# Reading the interface between a minibinder and a HicB antitoxin

A lysine on one of the target's helices points into a cluster of acidic side chains on the binder. The target is a HicB family antitoxin from a toxin-antitoxin system in Pseudomonadota, possibly a single domain of it, and its partner is a 94-residue minibinder. Every structure and binding outcome here comes from prediction, and none has been measured.

Target sequence: MKAGRPSANGKEFTLEQLTNPEQEINKRVNIEIPVSMHSAFKALAAKRNSTIKDELQKLIELELAKEM

Starting binder: SEQDRLEDELISLLQQLNAMRNEFARVLARKGARVLLDLIRGRVREARRGVRDVLRHFALVGEYADGARSRRIGRRGFRALRRLYRIYRRKAAQ

Computed backbone of the complex, before any changes:
């Protein structure tokens, strides 16, 4: 199991990342918004230690939950 | 070693497939990674059906992901996995 080939451990880690059950197939959504809006949203996401992508997804999930 | 080279090549190809904006290619990447992981972990007999399935997907990826890059990845991935499977089977038989 451990025998001196560090690259073998790296291979398994990489492969596990690729097989991750939580890694869903995502569909790309492209939008264009005013530069000032983008800058403000990016700053908000950074303040939350997050990303624009994750914050936008949260908003989408909240809106979808309203339709349940 | 030949095994190491083939594993590195296959992993690189799977990463390229996973980065594609194509559902078939991403599914192939996941299936290929699972099968290779099974082989590395010594589950050679359990991997047999998966290897066959992944080889079939590599043969089709040029059609479903469309493009010269996808066709090249399919050919290289098919060859690498087939050769790796033979290597692992020989080791398991010893």
């Amino acid at each position: 199991m451990k025998a001196g080939r560090p690259s073998a451990n790296g291979k398994e880690f990489t492969l596990e990342q690729l097989t991750n059950p939580e890694q869903e197939i995502n569909k790309r959504v492209n939008i264009e918004i005013p530069v000032s809006m983008h800058s403000a949203f990016k700053a908000l996401a950074a303040k939350r230690n997050s990303t624009i992508k994750d914050e936008l997804q949260k908003l989408i999930e909240l809106e979808l939950a309203k339709e349940m | 070693s030949e095994q190491d080279r083939l594993e590195d090549e296959l992993i690189s190809l799977l990463q390229q497939l996973n980065a594609m904006r194509n559902e078939f290619a991403r599914v192939l990447a996941r299936k290929g990674a699972r099968v290779l992981l099974d082989l590395i972990r010594g589950r050679v007999r359990e991997a047999r059906r998966g290897v066959r399935d992944v080889l079939r997907h590599f043969a089709l990826v040029g059609e479903y992901a469309d493009g010269a890059r996808s066709r090249r990845i399919g050919r290289r991935g098919f060859r690498a996995l087939r050769r790796l499977y033979r290597i692992y089977r020989r080791k398991a038989a010893q």

That lysine is target K11, which pairs with D4, E7 and D8 on the binder's first helix. On the second helix, binder A33, L36 and L37 gather around target L15, while binder R41 forms salt bridges with target E12 and E16. Each variant is made from, and compared with, the best design so far, called the incumbent.

## 1. Positions 40 and 41

Should we expect I to T at position 40, with R to M at position 41, to leave binding intact or change it? Change it for the worse, the prediction says.

In the incumbent, binder I40 rests against target E12, and R41 pairs with target E12 and E16. The variant cannot be placed reliably, so its contacts are unknown. Threonine offers less packing surface and methionine cannot donate a side-chain hydrogen bond to a glutamate, so either could be responsible. Neither is kept.

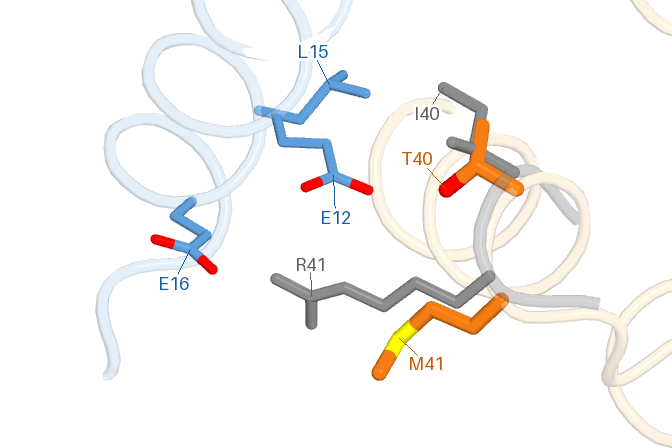
R to M at position 41 and I to T at position 40, overlaid on the earlier pose, with old side chains gray, new ones orange and target E12, L15 and E16 blue. In every panel, a dashed line is a polar contact in that particular model; the text counts only contacts that most of the models share.

## 2. Positions 4 and 41

Is the variant with D to W at position 4 and R to N at position 41 a weaker or stronger partner? Weaker, by prediction, so the starting design stays.

Tryptophan removes the charge that binder D4 offers target K11, and asparagine may be too short to reach the target glutamates that R41 engages. Both explanations are inferences, since the variant has no dependable pose and the substitutions arrive together.

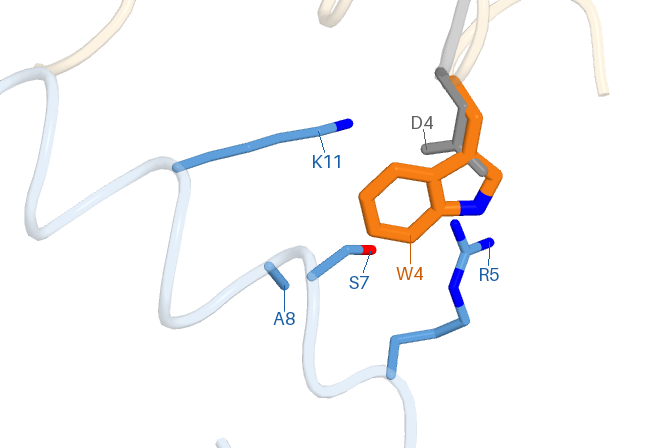
D to W at position 4, overlaid on the earlier pose, with target R5, S7, A8 and K11.

## 3. Position 33

Does A to L at position 33 make a worse binder than the incumbent? Yes, it is predicted to bind worse, and alanine stays.

Binder A33 tucks against target L15 and L18. Leucine might seem a natural match for these nonpolar neighbors, yet no convincing complex emerges. The helices probably approach too closely here to admit the larger side chain.

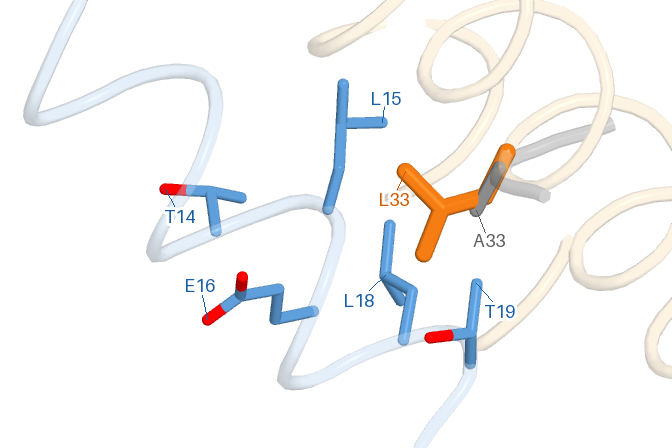
A to L at position 33, overlaid on the earlier pose, with target T14, L15, E16, L18 and T19.

## 4. Positions 18 and 21

With N to T at position 18 and R to F at position 21, would the binder hold the target more firmly? No, about as firmly as before in the model.

Binder position 18 touches target L18 either way. Binder R21 lies close to the like charge of target R28, whereas F21 meets target L64 in a shifted pose that also brings binder R30 against target T19. These changes look helpful, so the contacts do not explain the tie. The incumbent stands.

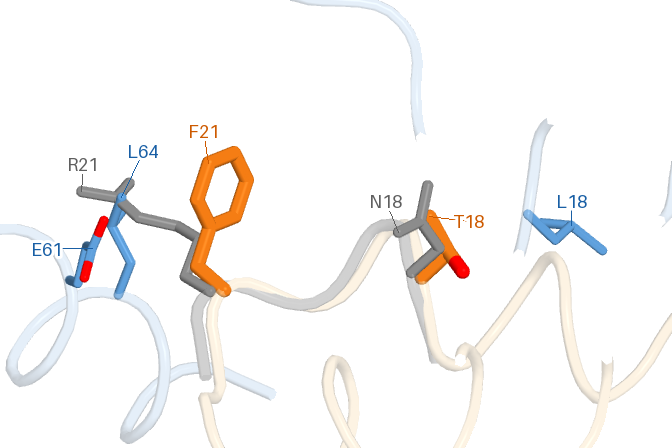
R to F at position 21 and N to T at position 18, with the old binder overlaid on the new pose beside target L18, E61 and L64.

## 5. Position 66

Should we expect D to K at position 66 to preserve binding or alter it? Alter it greatly for the better, according to the prediction, and this variant becomes the incumbent.

Binder D66, in a loop, has no consistent partner. The new lysine lies against target E67 and forms a salt bridge with it, while its backbone hydrogen-bonds to the backbones of target K66 and M68. The pose shifts, and binder F24 settles onto target E61, L64 and A65. Reversing the charge plausibly lets the loop approach the acidic end of the target.

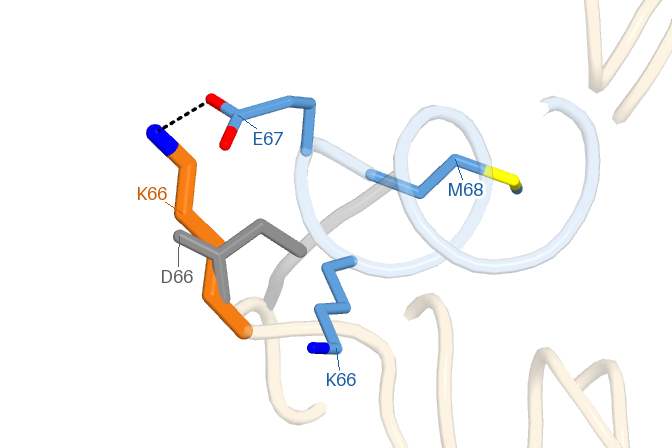
D to K at position 66, with the old binder overlaid on the new pose beside target K66, E67 and M68.

## 6. Positions 27 and 67

Do V to Y at position 27 and G to S at position 67 make a weaker or stronger partner? Stronger, it appears from the model, and both are carried forward.

Binder V27 grazes target E24, while Y27 has no stable contact in this structure. Binder S67 keeps the backbone hydrogen bond that glycine makes to target M68. Serine might stiffen the loop, but the contacts neither explain the gain nor assign it to one substitution.

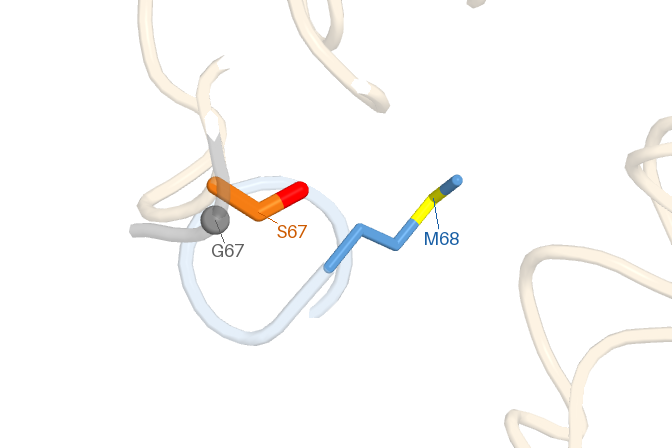
G to S at position 67, with target M68.

## 7. Position 36

Is the binder worse after L to F at position 36? No, its predicted binding is about the same, and leucine remains.

Both side chains lean on target L15 from the second helix. Nearby, binder L37 picks up target E16, and binder R41 packs against target E12 as I40 lets go. The patch seems to absorb the ring through small adjustments.

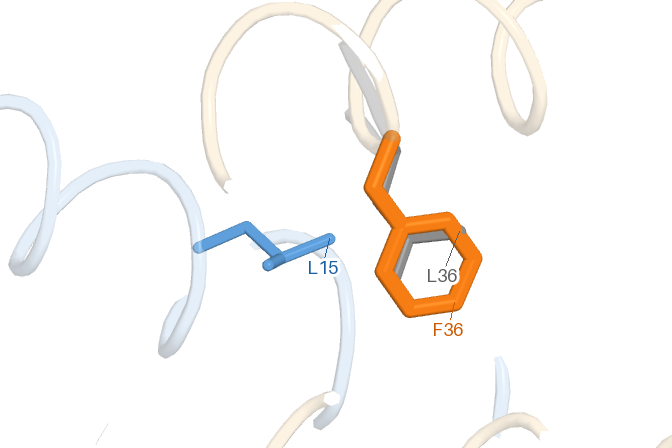
L to F at position 36, with target L15.

## 8. Positions 20 and 57

Given M to L at position 20 and H to N at position 57, would the binder grip more firmly? Yes, more firmly by prediction, making this the new incumbent.

Binder position 20 only brushes target M68, before and after. On the third helix, binder H57 packs against and hydrogen-bonds to target E61, which N57 scarcely reaches. Binder L37 gains contact with target E16, but these contacts give no clear reason for the improvement.

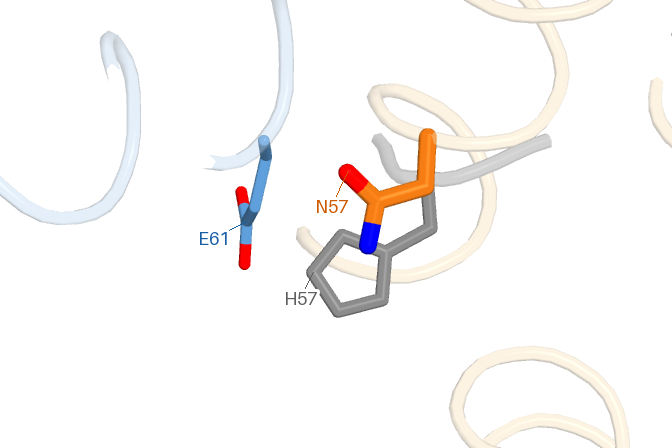
H to N at position 57, with target E61.

## 9. Position 57

Will N to R at position 57 leave binding intact or change it? Leave it intact, the model suggests, so asparagine stays.

Arginine turns a glancing contact with target E61 into packing and a salt bridge. Elsewhere, binder E7 pairs with target R5 and binder N22 reaches target L64 and M68, while binder F24 loses M68. The gains and the loss may offset each other, and a salt bridge often adds little when water already satisfies both charges.

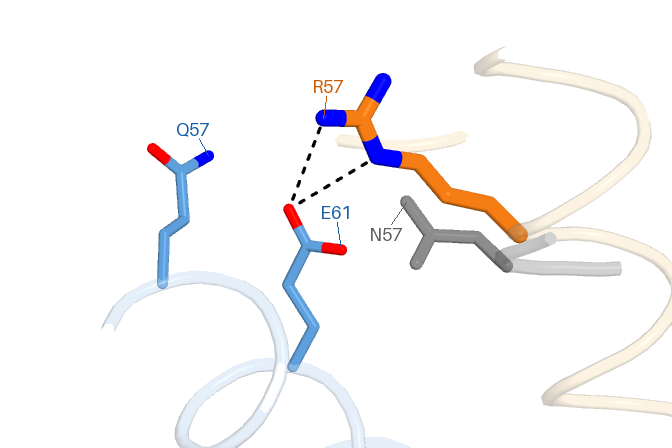
N to R at position 57, with target Q57 and E61.

## 10. Position 20

Is the variant with L to M at position 20 a weaker or stronger partner? Apparently neither, as computed, and leucine is retained.

Either side chain in this binder loop just skims target M68. Because restoring methionine costs nothing evident, the gain in variant 8 probably comes from replacing histidine at position 57.

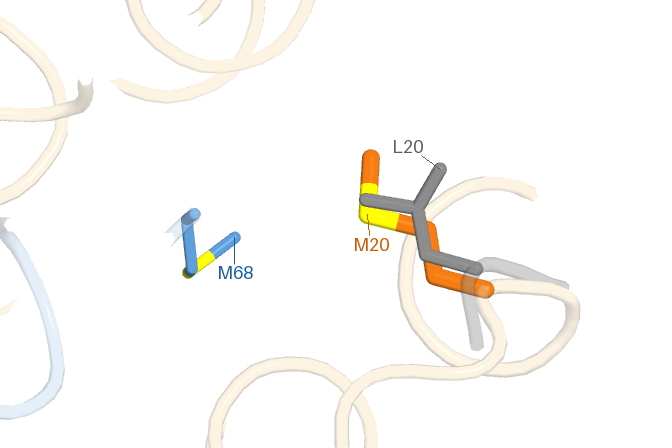
L to M at position 20, with target M68.

## 11. Position 64

Does Y to H at position 64 leave the binder worse than the incumbent? No, it is expected to bind about the same, and tyrosine stays.

From the binder's third helix, both rings lie against target L62 and K66. A flat surface against the leucine and the lysine's carbon chain seems sufficient, with no evident need for tyrosine's hydroxyl.

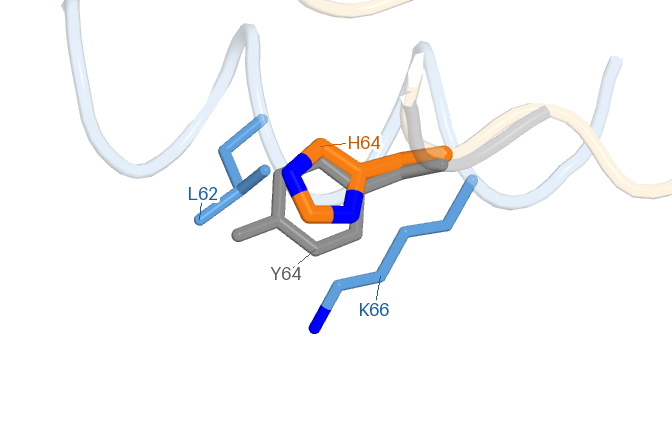
Y to H at position 64, with target L62 and K66.

## 12. Position 41

Would R to Y at position 41 give a firmer hold on the target? No, the modelled hold is about as firm as before, so arginine remains.

Binder R41 forms salt bridges with target E12 and E16. Tyrosine instead rests on E12 and hydrogen-bonds to E16, so positive charge appears dispensable. Reach combined with a hydrogen-bond donor may be what counts. That would fit the poorer methionine and asparagine variants, although each carries another substitution.

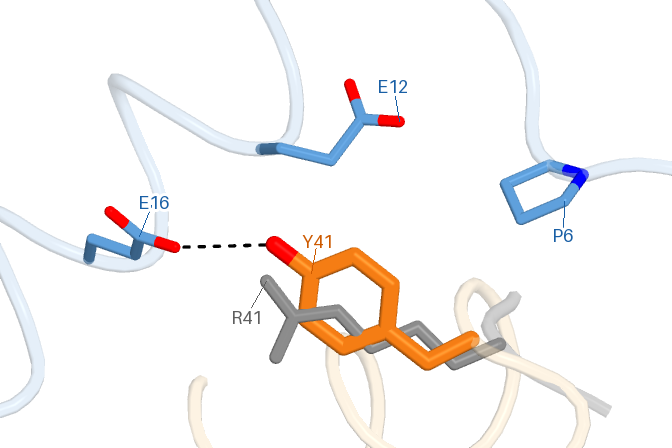
R to Y at position 41, with target P6, E12 and E16.

## 13. Position 24

Should we expect F to M at position 24 to maintain binding or change it? Maintain it, by prediction, and the incumbent keeps phenylalanine.

Binder F24 covers target E61, L64, A65 and M68. Methionine loses A65 but keeps the rest, while binder Y27 gains a hydrogen bond to target E61. A flexible nonpolar chain seems able to do much of the ring's work.

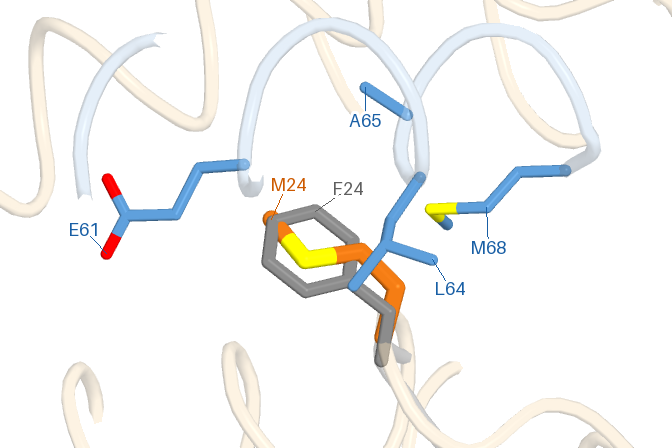
F to M at position 24, with target E61, L64, A65 and M68.

## 14. Positions 25 and 67

Is the binder a weaker or stronger partner with A to R at position 25 and S to Y at position 67? Far weaker, the prediction indicates, and both are dropped.

Binder A25 touches target M68, and binder S67 holds that residue's backbone. The variant yields no trustworthy pose. Large side chains may crowd the target's terminal methionine, though either substitution alone could account for the loss.

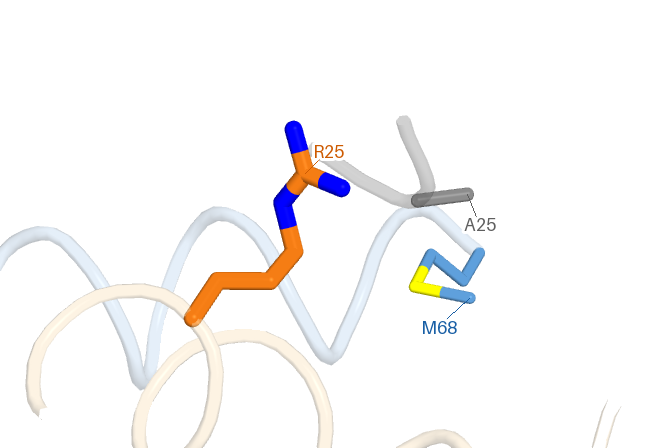
A to R at position 25, overlaid on the earlier pose, with target M68.

## 15. Positions 37 and 61

Is binding worse after L to F at position 37 and V to R at position 61? Yes, it is computed to be much worse, so neither is kept.

Binder F37 retains target E12 and L15 but loses E16, and binder R61 retains target M68 but loses A65. Binder F24, R34 and R41 also part from target A65, T19 and E16, respectively. New contacts with target R5, S7 and M68 evidently fail to compensate. Added bulk, or a charge in a nonpolar patch, may disturb the fit.

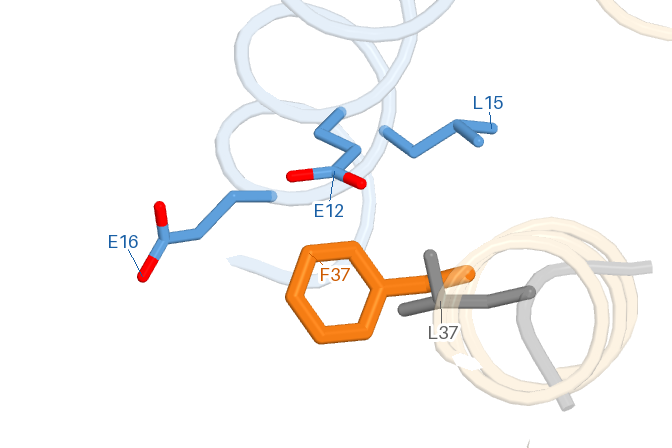
L to F at position 37, with target E12, L15 and E16.

## 16. Positions 27 and 65

Would Y to Q at position 27 and A to K at position 65 tighten the binder's hold? No, the predicted hold is far looser, and the incumbent stands.

In the incumbent, binder Y27 rests on target E24 and binder A65 on target M68. The variant has no reliable placement to inspect. Lysine may fit poorly beside the methionine, but losing the tyrosine ring could matter too.

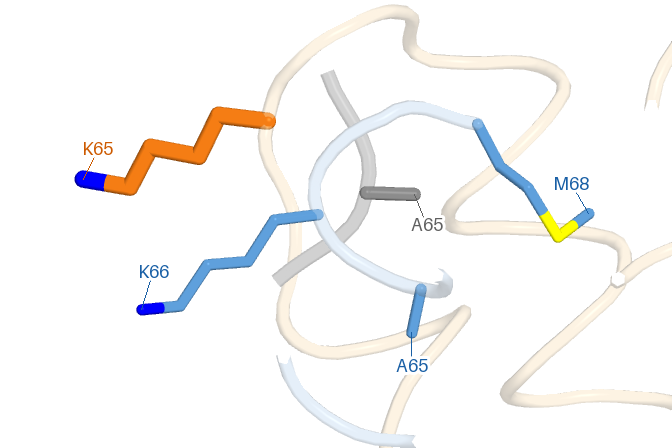
A to K at position 65, overlaid on the earlier pose, with target A65, K66 and M68.

## 17. Positions 60 and 67

Do L to T at position 60 and S to G at position 67 leave binding intact or change it? They leave predicted binding intact, and neither is adopted.

Binder L60 touches target E61 and L62, whereas threonine touches L62 and A65. Binder Y27 and N57 now engage target E61, perhaps compensating. Glycine preserves the backbone hydrogen bond to target M68, suggesting that serine's side chain is not essential.

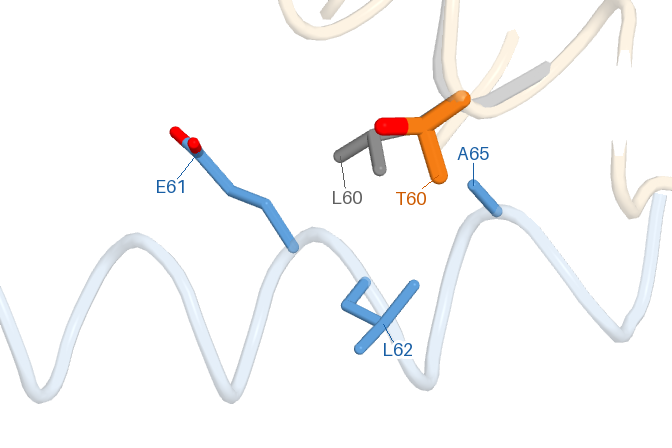
L to T at position 60, with target E61, L62 and A65.

## 18. Positions 60 and 65

Is the variant with L to I at position 60 and A to F at position 65 a weaker or stronger partner? Much weaker in the model, so it is set aside.

Binder I60 keeps target L62 but loses E61. Binder F65 touches target A65 as well as M68, yet binder V61 loses M68. Binder K66 also gives up its salt bridge to target E67 and its backbone bond to target K66. The ring may wedge the loop away, although isoleucine's share cannot be separated.

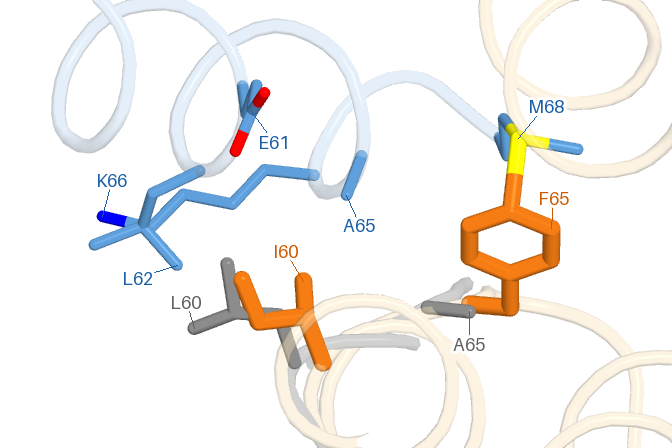
L to I at position 60 and A to F at position 65, with target E61, L62, A65, K66 and M68.

## What this target wants from a binder

The best design overall is variant 8, predicted to bind far better than the start, with a confidently modelled interface. It carries M to L at position 20, V to Y at position 27, H to N at position 57, D to K at position 66 and G to S at position 67.

Final binder: SEQDRLEDELISLLQQLNALRNEFARYLARKGARVLLDLIRGRVREARRGVRDVLRNFALVGEYAKSARSRRIGRRGFRALRRLYRIYRRKAAQ

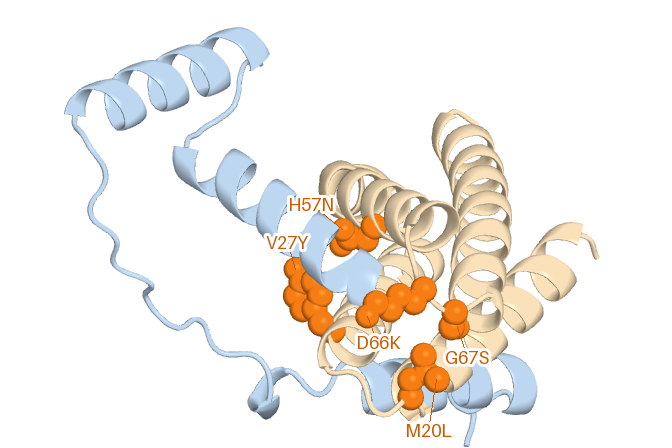
The final complex, with the target pale blue, the binder pale orange and side chains that differ from the start as orange spheres.

Around target K11 and L15, the favored design presents acids at binder positions 4, 7 and 8 and nonpolar side chains at 11, 33, 36 and 37. The predictions prefer alanine to leucine at 33, accept leucine or phenylalanine at 36, and suit a long hydrogen-bond donor at 41, facing target E12 and E16.

At the target's far end, the predictions most clearly favor lysine over aspartate at binder position 66, pairing with target E67 while the loop bonds to the target's backbone. They accept a large nonpolar residue at binder position 24 and either ring tried at 64, and appear to prefer asparagine or arginine to histidine at 57.

The main thing to avoid is bulk around target M68. Every variant with a large side chain at binder position 25, 61, 65 or 67 is predicted to bind far worse. Each involves paired substitutions, but together they favor keeping these positions small.